# Antibody Fv design against fluoroacetyl-CoA thioesterase

Target, bacterial fluoroacetyl-CoA thioesterase: MHIPVGVSATKTWTVTRELTIARVDDRLPAVLATPMMIYLMEIAAAEAIQPYLPEGWISVGISVAVRHLAATPVGMTVTARAEVVAVDERSVTFSVEAYDEREKIGEGTHARAPIELARFLHRLAVKTPPETA

Starting Fv, with heavy (HC) and light (LC) chains each numbered sequentially: VH: QVQLVQSGAEVKKPGSSVKVSCKASGYTAIYDSSSWVRQAPGQGLEYLGYIDLDDGYTNYNDKFKGRVTITADKSTSTAYMELSSLRSEDTAVYYCARLLLYEDPKSSQVWGQGTMVTVSS VL: DVVMTQSPLSLPVTLGQPASISCRSSQSLQVYGFVTFLYWFQQRPGQSPRRLIYKGSIRESGVPDRFSGSGSGTDFTLKISRVEAEDVGVYYCMQNLQSPHTFGQGTKLEIK

This is the structural model for those sequences.
Amino acid sequence: MHIPVGVSATKTWTVTRELTIARVDDRLPAVLATPMMIYLMEIAAAEAIQPYLPEGWISVGISVAVRHLAATPVGMTVTARAEVVAVDERSVTFSVEAYDEREKIGEGTHARAPIELARFLHRLAVKTPPETA
Amino acid sequence: QVQLVQSGAEVKKPGSSVKVSCKASGYTAIYDSSSWVRQAPGQGLEYLGYIDLDDGYTNYNDKFKGRVTITADKSTSTAYMELSSLRSEDTAVYYCARLLLYEDPKSSQVWGQGTMVTVSS
Amino acid sequence: DVVMTQSPLSLPVTLGQPASISCRSSQSLQVYGFVTFLYWFQQRPGQSPRRLIYKGSIRESGVPDRFSGSGSGTDFTLKISRVEAEDVGVYYCMQNLQSPHTFGQGTKLEIK
Repeated sequence: MHIPVGVSATKTWTVTRELTIARVDDRLPAVLATPMMIYLMEIAAAEAIQPYLPEGWISVGISVAVRHLAATPVGMTVTARAEVVAVDERSVTFSVEAYDEREKIGEGTHARAPIELARFLHRLAVKTPPETA
Repeated sequence: QVQLVQSGAEVKKPGSSVKVSCKASGYTAIYDSSSWVRQAPGQGLEYLGYIDLDDGYTNYNDKFKGRVTITADKSTSTAYMELSSLRSEDTAVYYCARLLLYEDPKSSQVWGQGTMVTVSS
Repeated sequence: DVVMTQSPLSLPVTLGQPASISCRSSQSLQVYGFVTFLYWFQQRPGQSPRRLIYKGSIRESGVPDRFSGSGSGTDFTLKISRVEAEDVGVYYCMQNLQSPHTFGQGTKLEIK
């Protein structure tokens, strides 16, 4: 596989209540949850490299090292950008950033591994829960 | 142009084995796999399994449970499918297909001409 | 196993008219919302199958633009905008999201 350094993609969401930490408890602030900002960054990274992957392949995340720098309330948009900064035999490393309409809200690094999905799922299927006594 | 040429038709007795070959000629793309599909007379397509031609990983349809073996010889660009313990319901045309990837993000799939395997008592 | 259900199974069509074939899967064939594991094949009488559409909507090289694939999630459609005599044959959808790869039952297209 040949994945160019510098290839990038963006992904934009409008923050809905389901994307906030208030989703399960109305007493919590209705602001974009950190895991959801990270997920948006992951989606951007996956989209950036998908055109360079073989048919039947996707990428899966292997590491995330990001900071969530500012809160974003319901109704604002958030855009994540991912850019390939390094490629090795088994992984791709991204610089990731996120912005709301006013400021940068997150930044860091993310790594993904290209995998053949059907093969991965077949291997995963042999990992079964331990038998109960 | 990549072409897949399969071995000739076979007539087999129940309980025996058959091994069908599938030779590729022409330029082979960067990533490649060999898939096997069969079609009983008047019926639809049924997947048997595939082999990853890079590292030899195989995946089989569990319906055939231990009866199907797919192998490849990379030096001759030939893949093989062996079906053991043949039964009359294994009578079918057996196809190989290869997924070819080019340097840009394109794919192409090429099919062999088919091999009729007849299992009769 | 992912079950692939085609409709109709028999499709008589007047020459020059459009045709539409539906394929429904027992589970979503999309990952991340943009990777689609759905394919369409054509098998003309007496011939090997050939792939027409991959990744749900992308035409294989050499396939006429009167063929188009669309759909998302569990519902997919193959359309032929103007049926020609050479389009007679059986059409199959297929998924490769999970092992084993599975095909629909086939749709036989005939000129009436």

All structures and effects on binding here are a prediction model's presumably reasonable guesses, and none has been measured.

## CDR-H3 and CDR-L1 along target Q50 to I58

Round 1 tries HC P105E with LC V35D, and the modelled interface deteriorates sharply. In the starting design, HC P105 in CDR-H3 rests against target P51, while LC V35 in CDR-L1 lies against target Q50 and I58. The variant has no reliable placement on the target. A carboxylate beside isoleucine is a plausible cause, but the two edits are not tested separately.

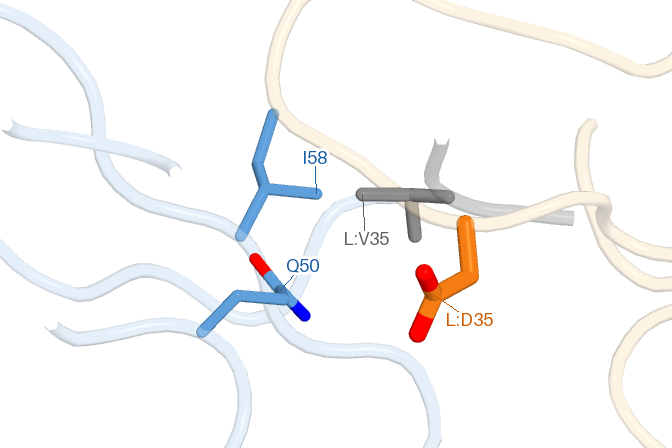
LC V35D near target Q50 and I58, with the variant laid onto the earlier design's pose, the old side chain in gray, the new one in orange and target residues in blue. Here and below, any dashes link polar atoms that lie close in one sampled model; a bond that most other predictions lack is treated as absent in the text.

Round 2 makes HC P105G alone, giving a design that is far more likely to bind, by the model. Glycine only grazes target P51, so added contact does not explain the gain. Removing proline's backbone constraint may let CDR-H3 settle more comfortably, and round 1 leaves open whether glutamate could do the same. This becomes the best design so far.

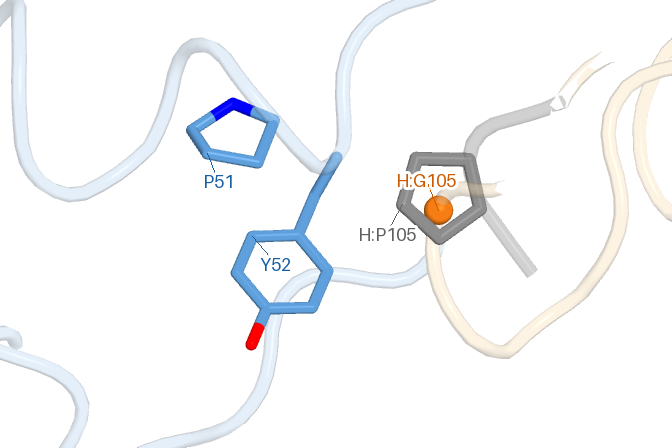
HC P105G beside target P51 and Y52.

In round 3, HC E103Y with LC F37I makes the modelled interface much worse. Beforehand, HC E103 touches target residue H2, and the ring of LC F37 spans target G56, I58 and L117. Afterward the model cannot dock the Fv with confidence. Isoleucine may be too short to bridge that largely nonpolar patch, though the new tyrosine could also be responsible.

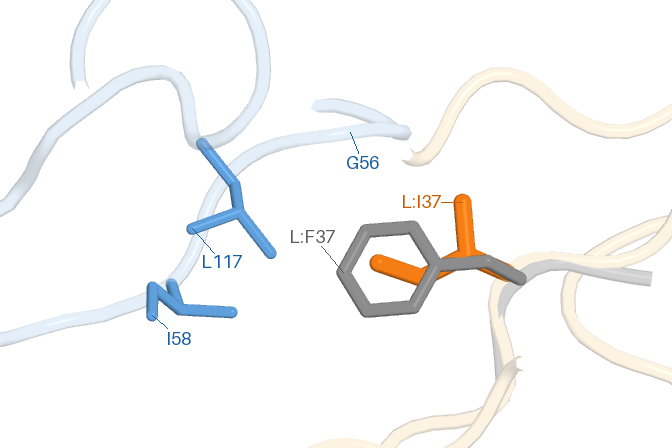
LC F37I with target G56, I58 and L117.

Round 4 combines HC L101D with LC F34S/L97I, and the model finds binding less likely. HC D101 still meets target P54 but brings a negative charge close to target E55. LC S34 gives up the phenylalanine's contacts with the target helix at A46, E47 and Q50. LC I97 stays against target L117, and LC K55 gains contact with target E55. Charge repulsion and lost aromatic packing are both reasonable suspects.

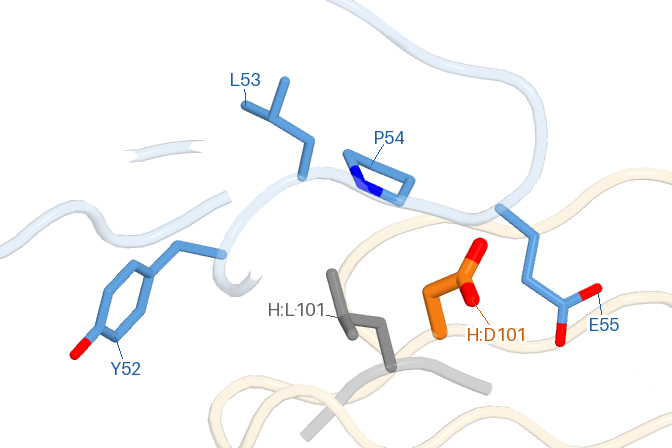
HC L101D beside target Y52, L53, P54 and E55.

## The heavy chain at target E55 and R119

With HC D55W/S107Y in round 5, the modelled interface deteriorates greatly. In the best design so far, HC D55 in CDR-H2 forms a salt bridge with target R119, and HC S107 in CDR-H3 hydrogen-bonds to target E55. Both small polar side chains give way to large aromatics, and no dependable binding geometry emerges. The lost charge pair, crowding or both may account for it.

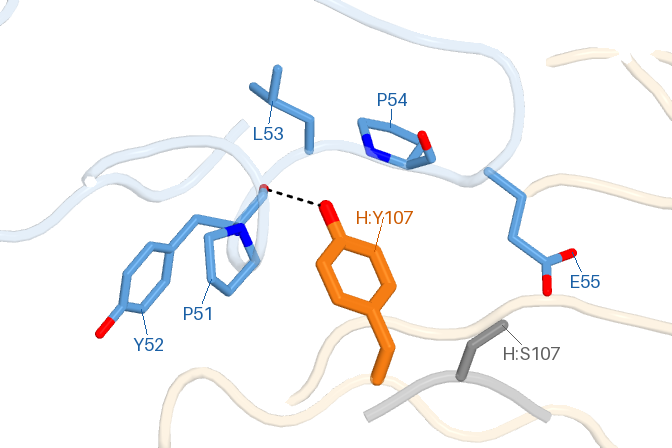
HC S107Y and the target stretch from P51 to E55.

Round 6 tests HC Y31M/D55W, which is also far less likely to bind, by the model. It removes the CDR-H1 ring lying against target P54 along with the aspartate paired with target R119, and the Fv's position becomes uncertain. HC D55W is common to this round and the previous one, which casts suspicion on it without isolating it.

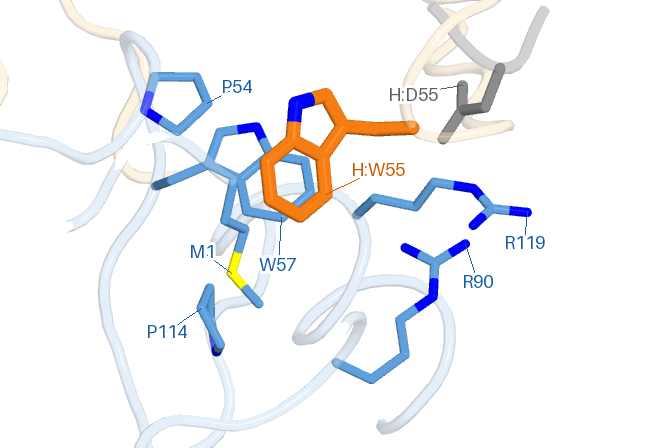
HC D55W with nearby target residues, including P54, W57 and R119.

## CDR-L1 and CDR-L2 from target I43 to S59

Round 7 introduces LC F34N/Y39K, and the modelled interface worsens. LC N34 trades broad contact with target A46, E47 and Q50 for a hydrogen bond to target E47. LC K39 forms a salt bridge with target E55, which the tyrosine only brushed, and LC Y32 loses touch with target A46. Polar groups must shed water to pair up, so the new bonds probably fail to repay the lost packing.

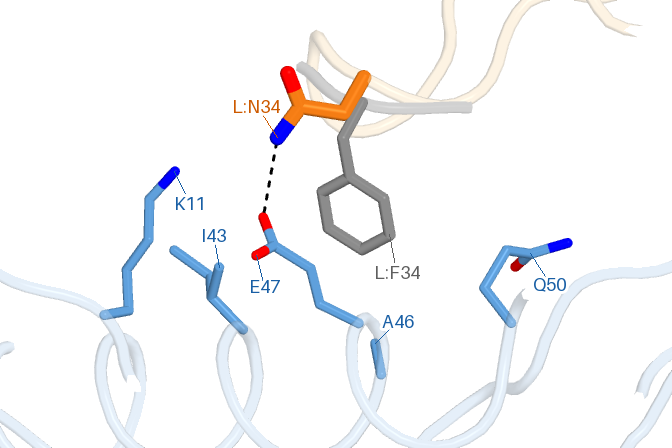
LC F34N facing target I43, A46, E47 and Q50.

Round 8 brings HC L99W with LC Y32K/V35I, and predicted binding becomes much less likely. Before the edits, LC Y32 nestles against target I43, A46 and I58 and hydrogen-bonds to target R112 and the backbone of target S59. HC L99 lies against target E55, and LC V35 against target Q50 and I58. The variant finds no convincing placement. Lysine cannot reproduce tyrosine's ring and hydroxyl, a likely cost, although the two enlarged side chains may also crowd the site.

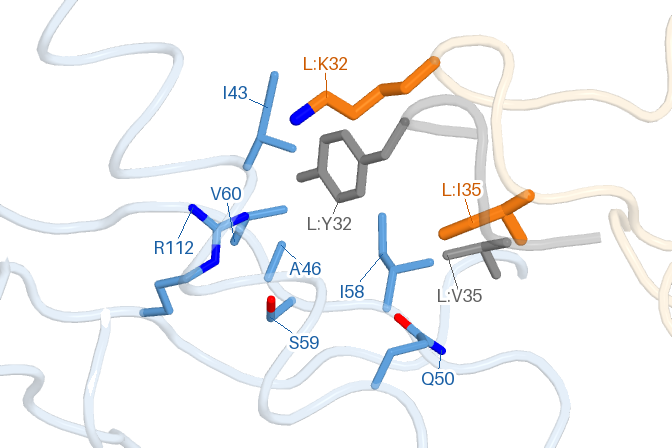
LC Y32K/V35I among target I43, A46, Q50, I58, S59 and R112.

In round 9, HC Y31I with LC K55R/L97V gives a poorer modelled interface. HC I31 keeps contact with target P54, and LC R55 in CDR-L2 turns lysine's glancing contacts into a hydrogen bond to the backbone of target L53. In CDR-L3, however, LC V97 only skims target L117, A118 and L121, where leucine sat firmly on target L117. The shorter reach may outweigh the added bond.

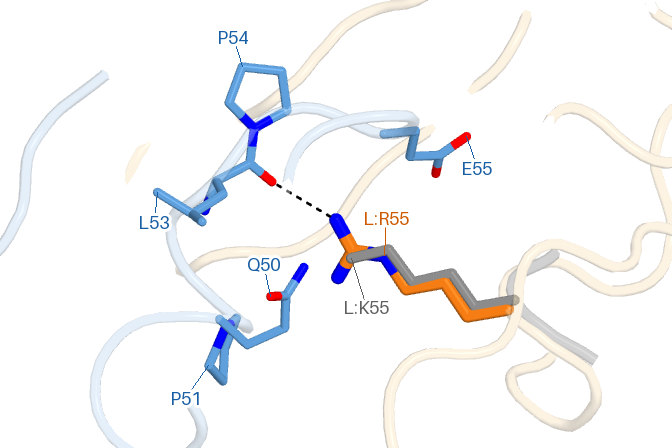
LC K55R near target Q50, L53 and E55.

## The CDR3 loops and their neighbours at target P54, E55 and L117

Round 10 applies HC L101M/K106S with LC L97M, and the modelled interface improves. HC M101 extends along target Y52, L53 and P54, where leucine met only the proline. LC M97 keeps the contact with target L117 and adds a main-chain hydrogen bond to the backbone of target A118. HC position 106 has no lasting contact either way, and HC D52 no longer sits close to the like charge of target E116. Flexible methionines may follow these surfaces better than branched leucines, but no edit is isolated. All three are carried into the best design so far.

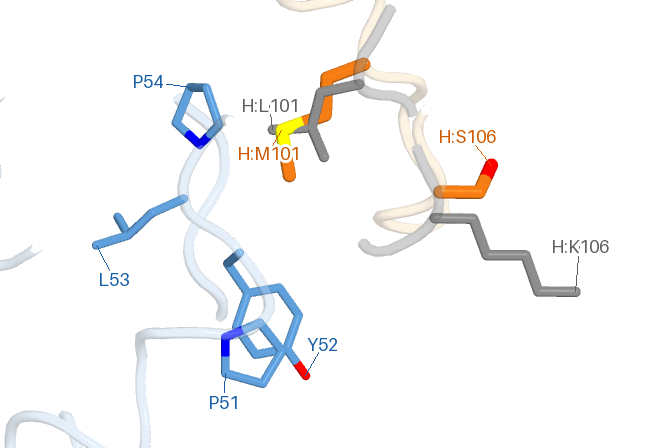
HC L101M/K106S with target P51, Y52, L53 and P54.

Round 11 pairs HC M101L with LC G33P/M97L, and the model rates binding far less likely. The restored leucines lose the contacts with target Y52, L53 and A118. LC position 33 does not steadily touch the target before or after, yet LC V31 and LC Y32 both leave target I58, and the hydrogen bond to target S59 disappears. Proline may distort CDR-L1, adding to any cost of the reversions.

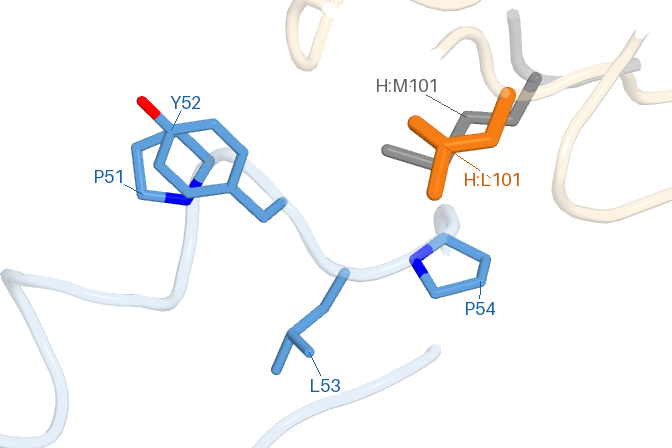
HC M101L alongside target P51 to P54.

The edits in round 12 are LC Y54N/K55M/Q98F, and the modelled interface deteriorates. LC N54, in the framework, hydrogen-bonds to target E55, which the tyrosine scarcely reached. LC M55 loses lysine's faint contact there, while LC F98 meets target L121 as glutamine did. Elsewhere, LC V31 leaves target I58 and LC M97 loses its backbone bond to target A118. These indirect losses may explain the decline.

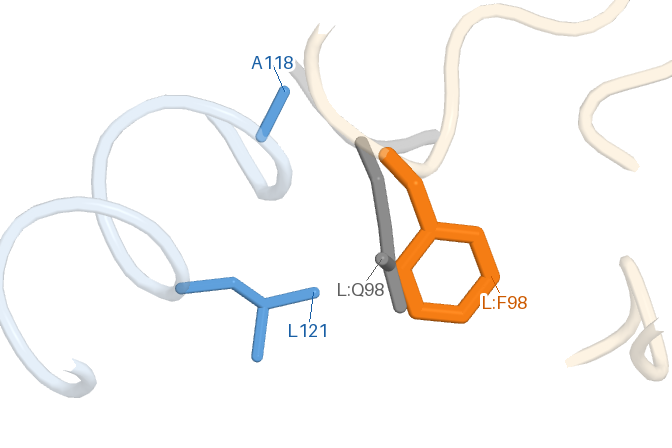
LC Q98F next to target A118 and L121.

Round 13 tries HC L99K with LC F37M/M97W, leaving the design much less likely to bind, by the model. Despite its opposite charge, HC K99 hardly reaches target E55, against which leucine rested. LC M37 retains target G56 but loses target I58 and L117. LC W97 touches target L117 without the backbone bond to target A118. Every edited site loses something, and, as in round 3, the result is consistent with a need for the ring of LC F37.

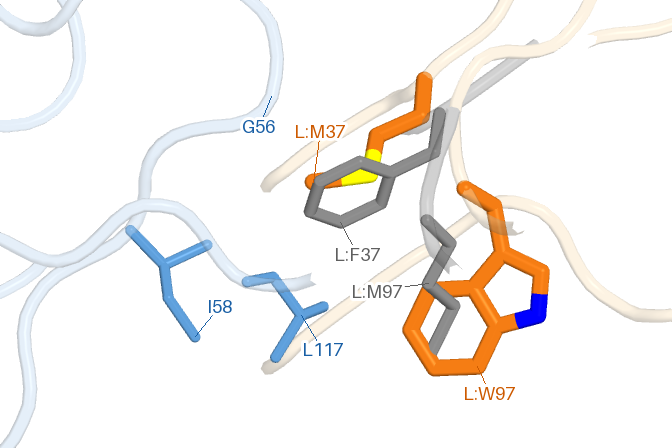
LC F37M/M97W with target G56, I58 and L117.

## Around target W57 and E116 to R119

In round 14, HC D52I with LC Y54N/S99T leaves the modelled interface about unchanged. HC I52 gives up the salt bridge to target R119 and makes only marginal contact. LC N54 again hydrogen-bonds to target E55, LC T99 grazes target A118 and H122, and HC Y31 gains a hydrogen bond to target W57. Gains and losses may cancel. The round 10 design remains the best design so far.

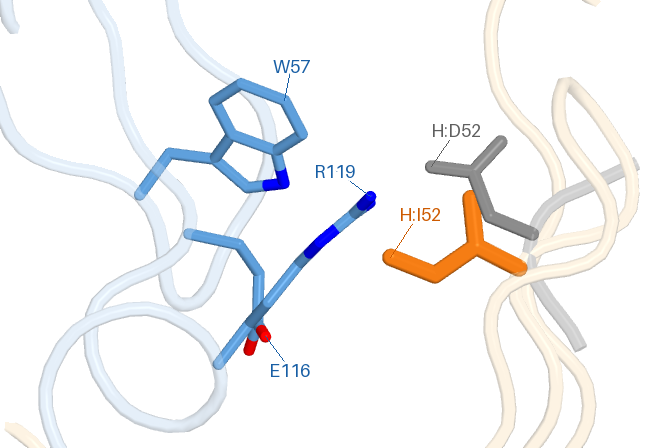
HC D52I near target W57, E116 and R119.

Round 15 makes the single edit HC D52F, which lowers the predicted likelihood of binding. The ring merely brushes target R119, where aspartate formed a salt bridge. This suggests that the charge pair is useful. Its loss in round 14 may have been offset by the accompanying edits, or isoleucine may be easier to accommodate.

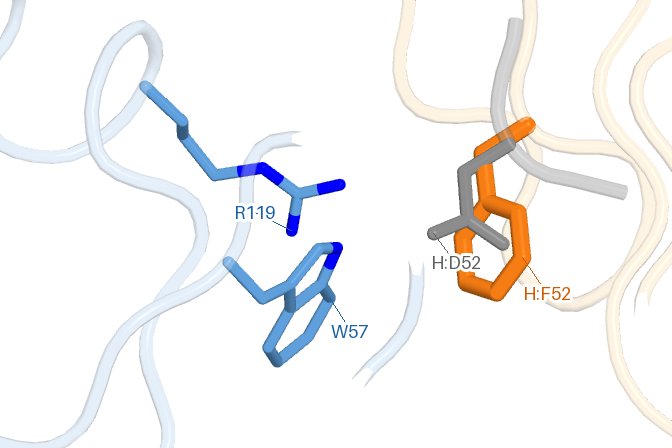
HC D52F beside target W57 and R119.

Round 16 combines HC S33Q with LC H101F, and the design is more likely to bind, by the model. Neither original residue holds a steady contact. The longer HC Q33 in CDR-H1 now hydrogen-bonds to target E116, and LC F101 in CDR-L3 sets a nonpolar ring against target A118. HC Y31 also gains its bond to target W57, while LC Q98 leaves target L121. Either edit or both may help by filling unused space, and both join the best design so far.

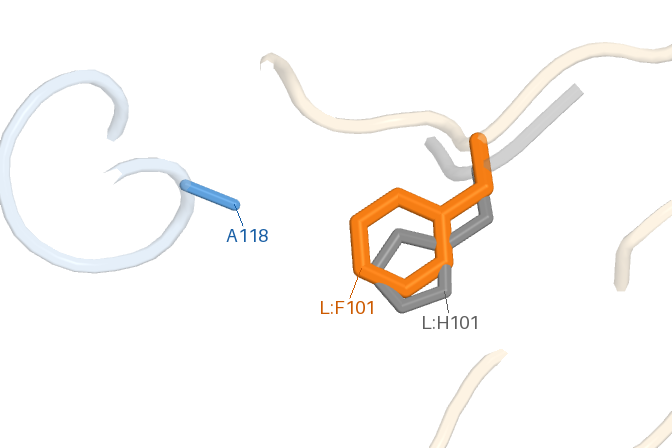
LC H101F with target A118.

With HC Y31F in round 17, the modelled interface holds roughly level. Phenylalanine keeps the ring contacts with target P54 and W57 but lacks the hydrogen bond to the tryptophan. That bond therefore seems to contribute little. The edit is not carried forward.

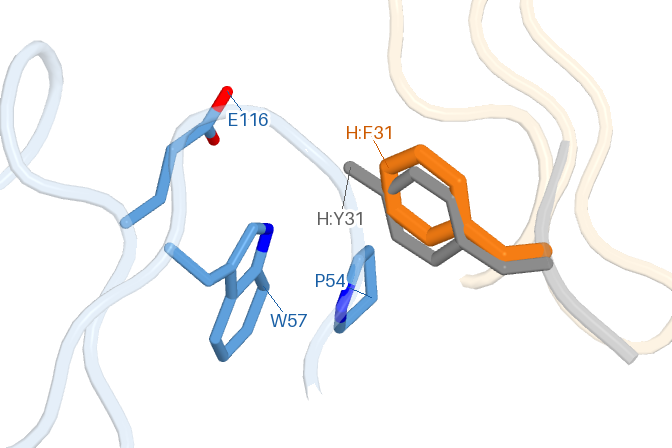
HC Y31F among target P54, W57 and E116.

## The whole interface

The best design overall comes from round 16. It carries HC S33Q/L101M/P105G/K106S and LC L97M/H101F, and by the model it is far more likely to bind than the starting Fv.

Final sequence: VH: QVQLVQSGAEVKKPGSSVKVSCKASGYTAIYDQSSWVRQAPGQGLEYLGYIDLDDGYTNYNDKFKGRVTITADKSTSTAYMELSSLRSEDTAVYYCARLLMYEDGSSSQVWGQGTMVTVSS VL: DVVMTQSPLSLPVTLGQPASISCRSSQSLQVYGFVTFLYWFQQRPGQSPRRLIYKGSIRESGVPDRFSGSGSGTDFTLKISRVEAEDVGVYYCMQNMQSPFTFGQGTKLEIK

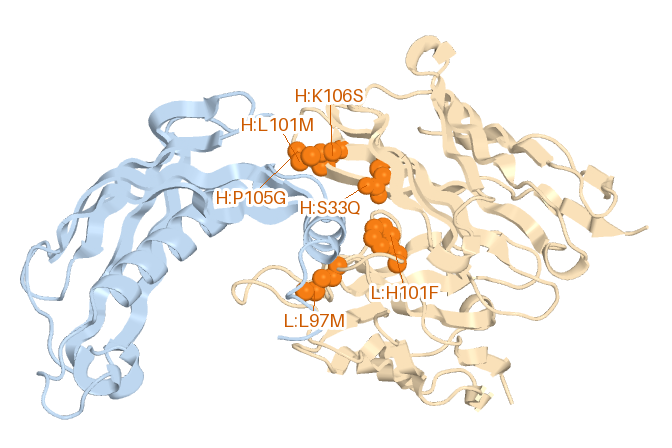
The final complex, with the target in pale blue, the binder in pale orange and side chains that differ from the start as orange spheres.

Over target A46, Q50, I58 and L117, the predictions favor an aromatic, largely nonpolar CDR-L1. LC Y32 supplies both packing and hydrogen bonds, LC F34 and LC F37 provide broad rings, and LC V35 adds a small hydrophobic contact. Methionine appears to suit HC 101, along target Y52 to P54, and LC 97, at target L117, with LC F101 covering target A118. Glycine is clearly preferred to proline at HC 105, and either tyrosine or phenylalanine serves at HC 31.

At the target's charged residues, the favored design pairs HC D52 and HC D55 with target R119, flanked by HC Y57. HC Q33 and HC Y50 offer neutral hydrogen bond donors to target E116. Target E55 meets LC R51 in a salt bridge and lies against HC L99.

The predictions argue against small or polar replacements for the CDR-L1 rings, proline at LC 33, acids near target E55 or I58, and bulky aromatics in place of the CDR-H2 aspartates. Most of these lessons come from combined edits and remain inferences. Overall, the model favors extending contact while keeping existing packing intact, and a new hydrogen bond or salt bridge does not reliably make up for packing that is lost.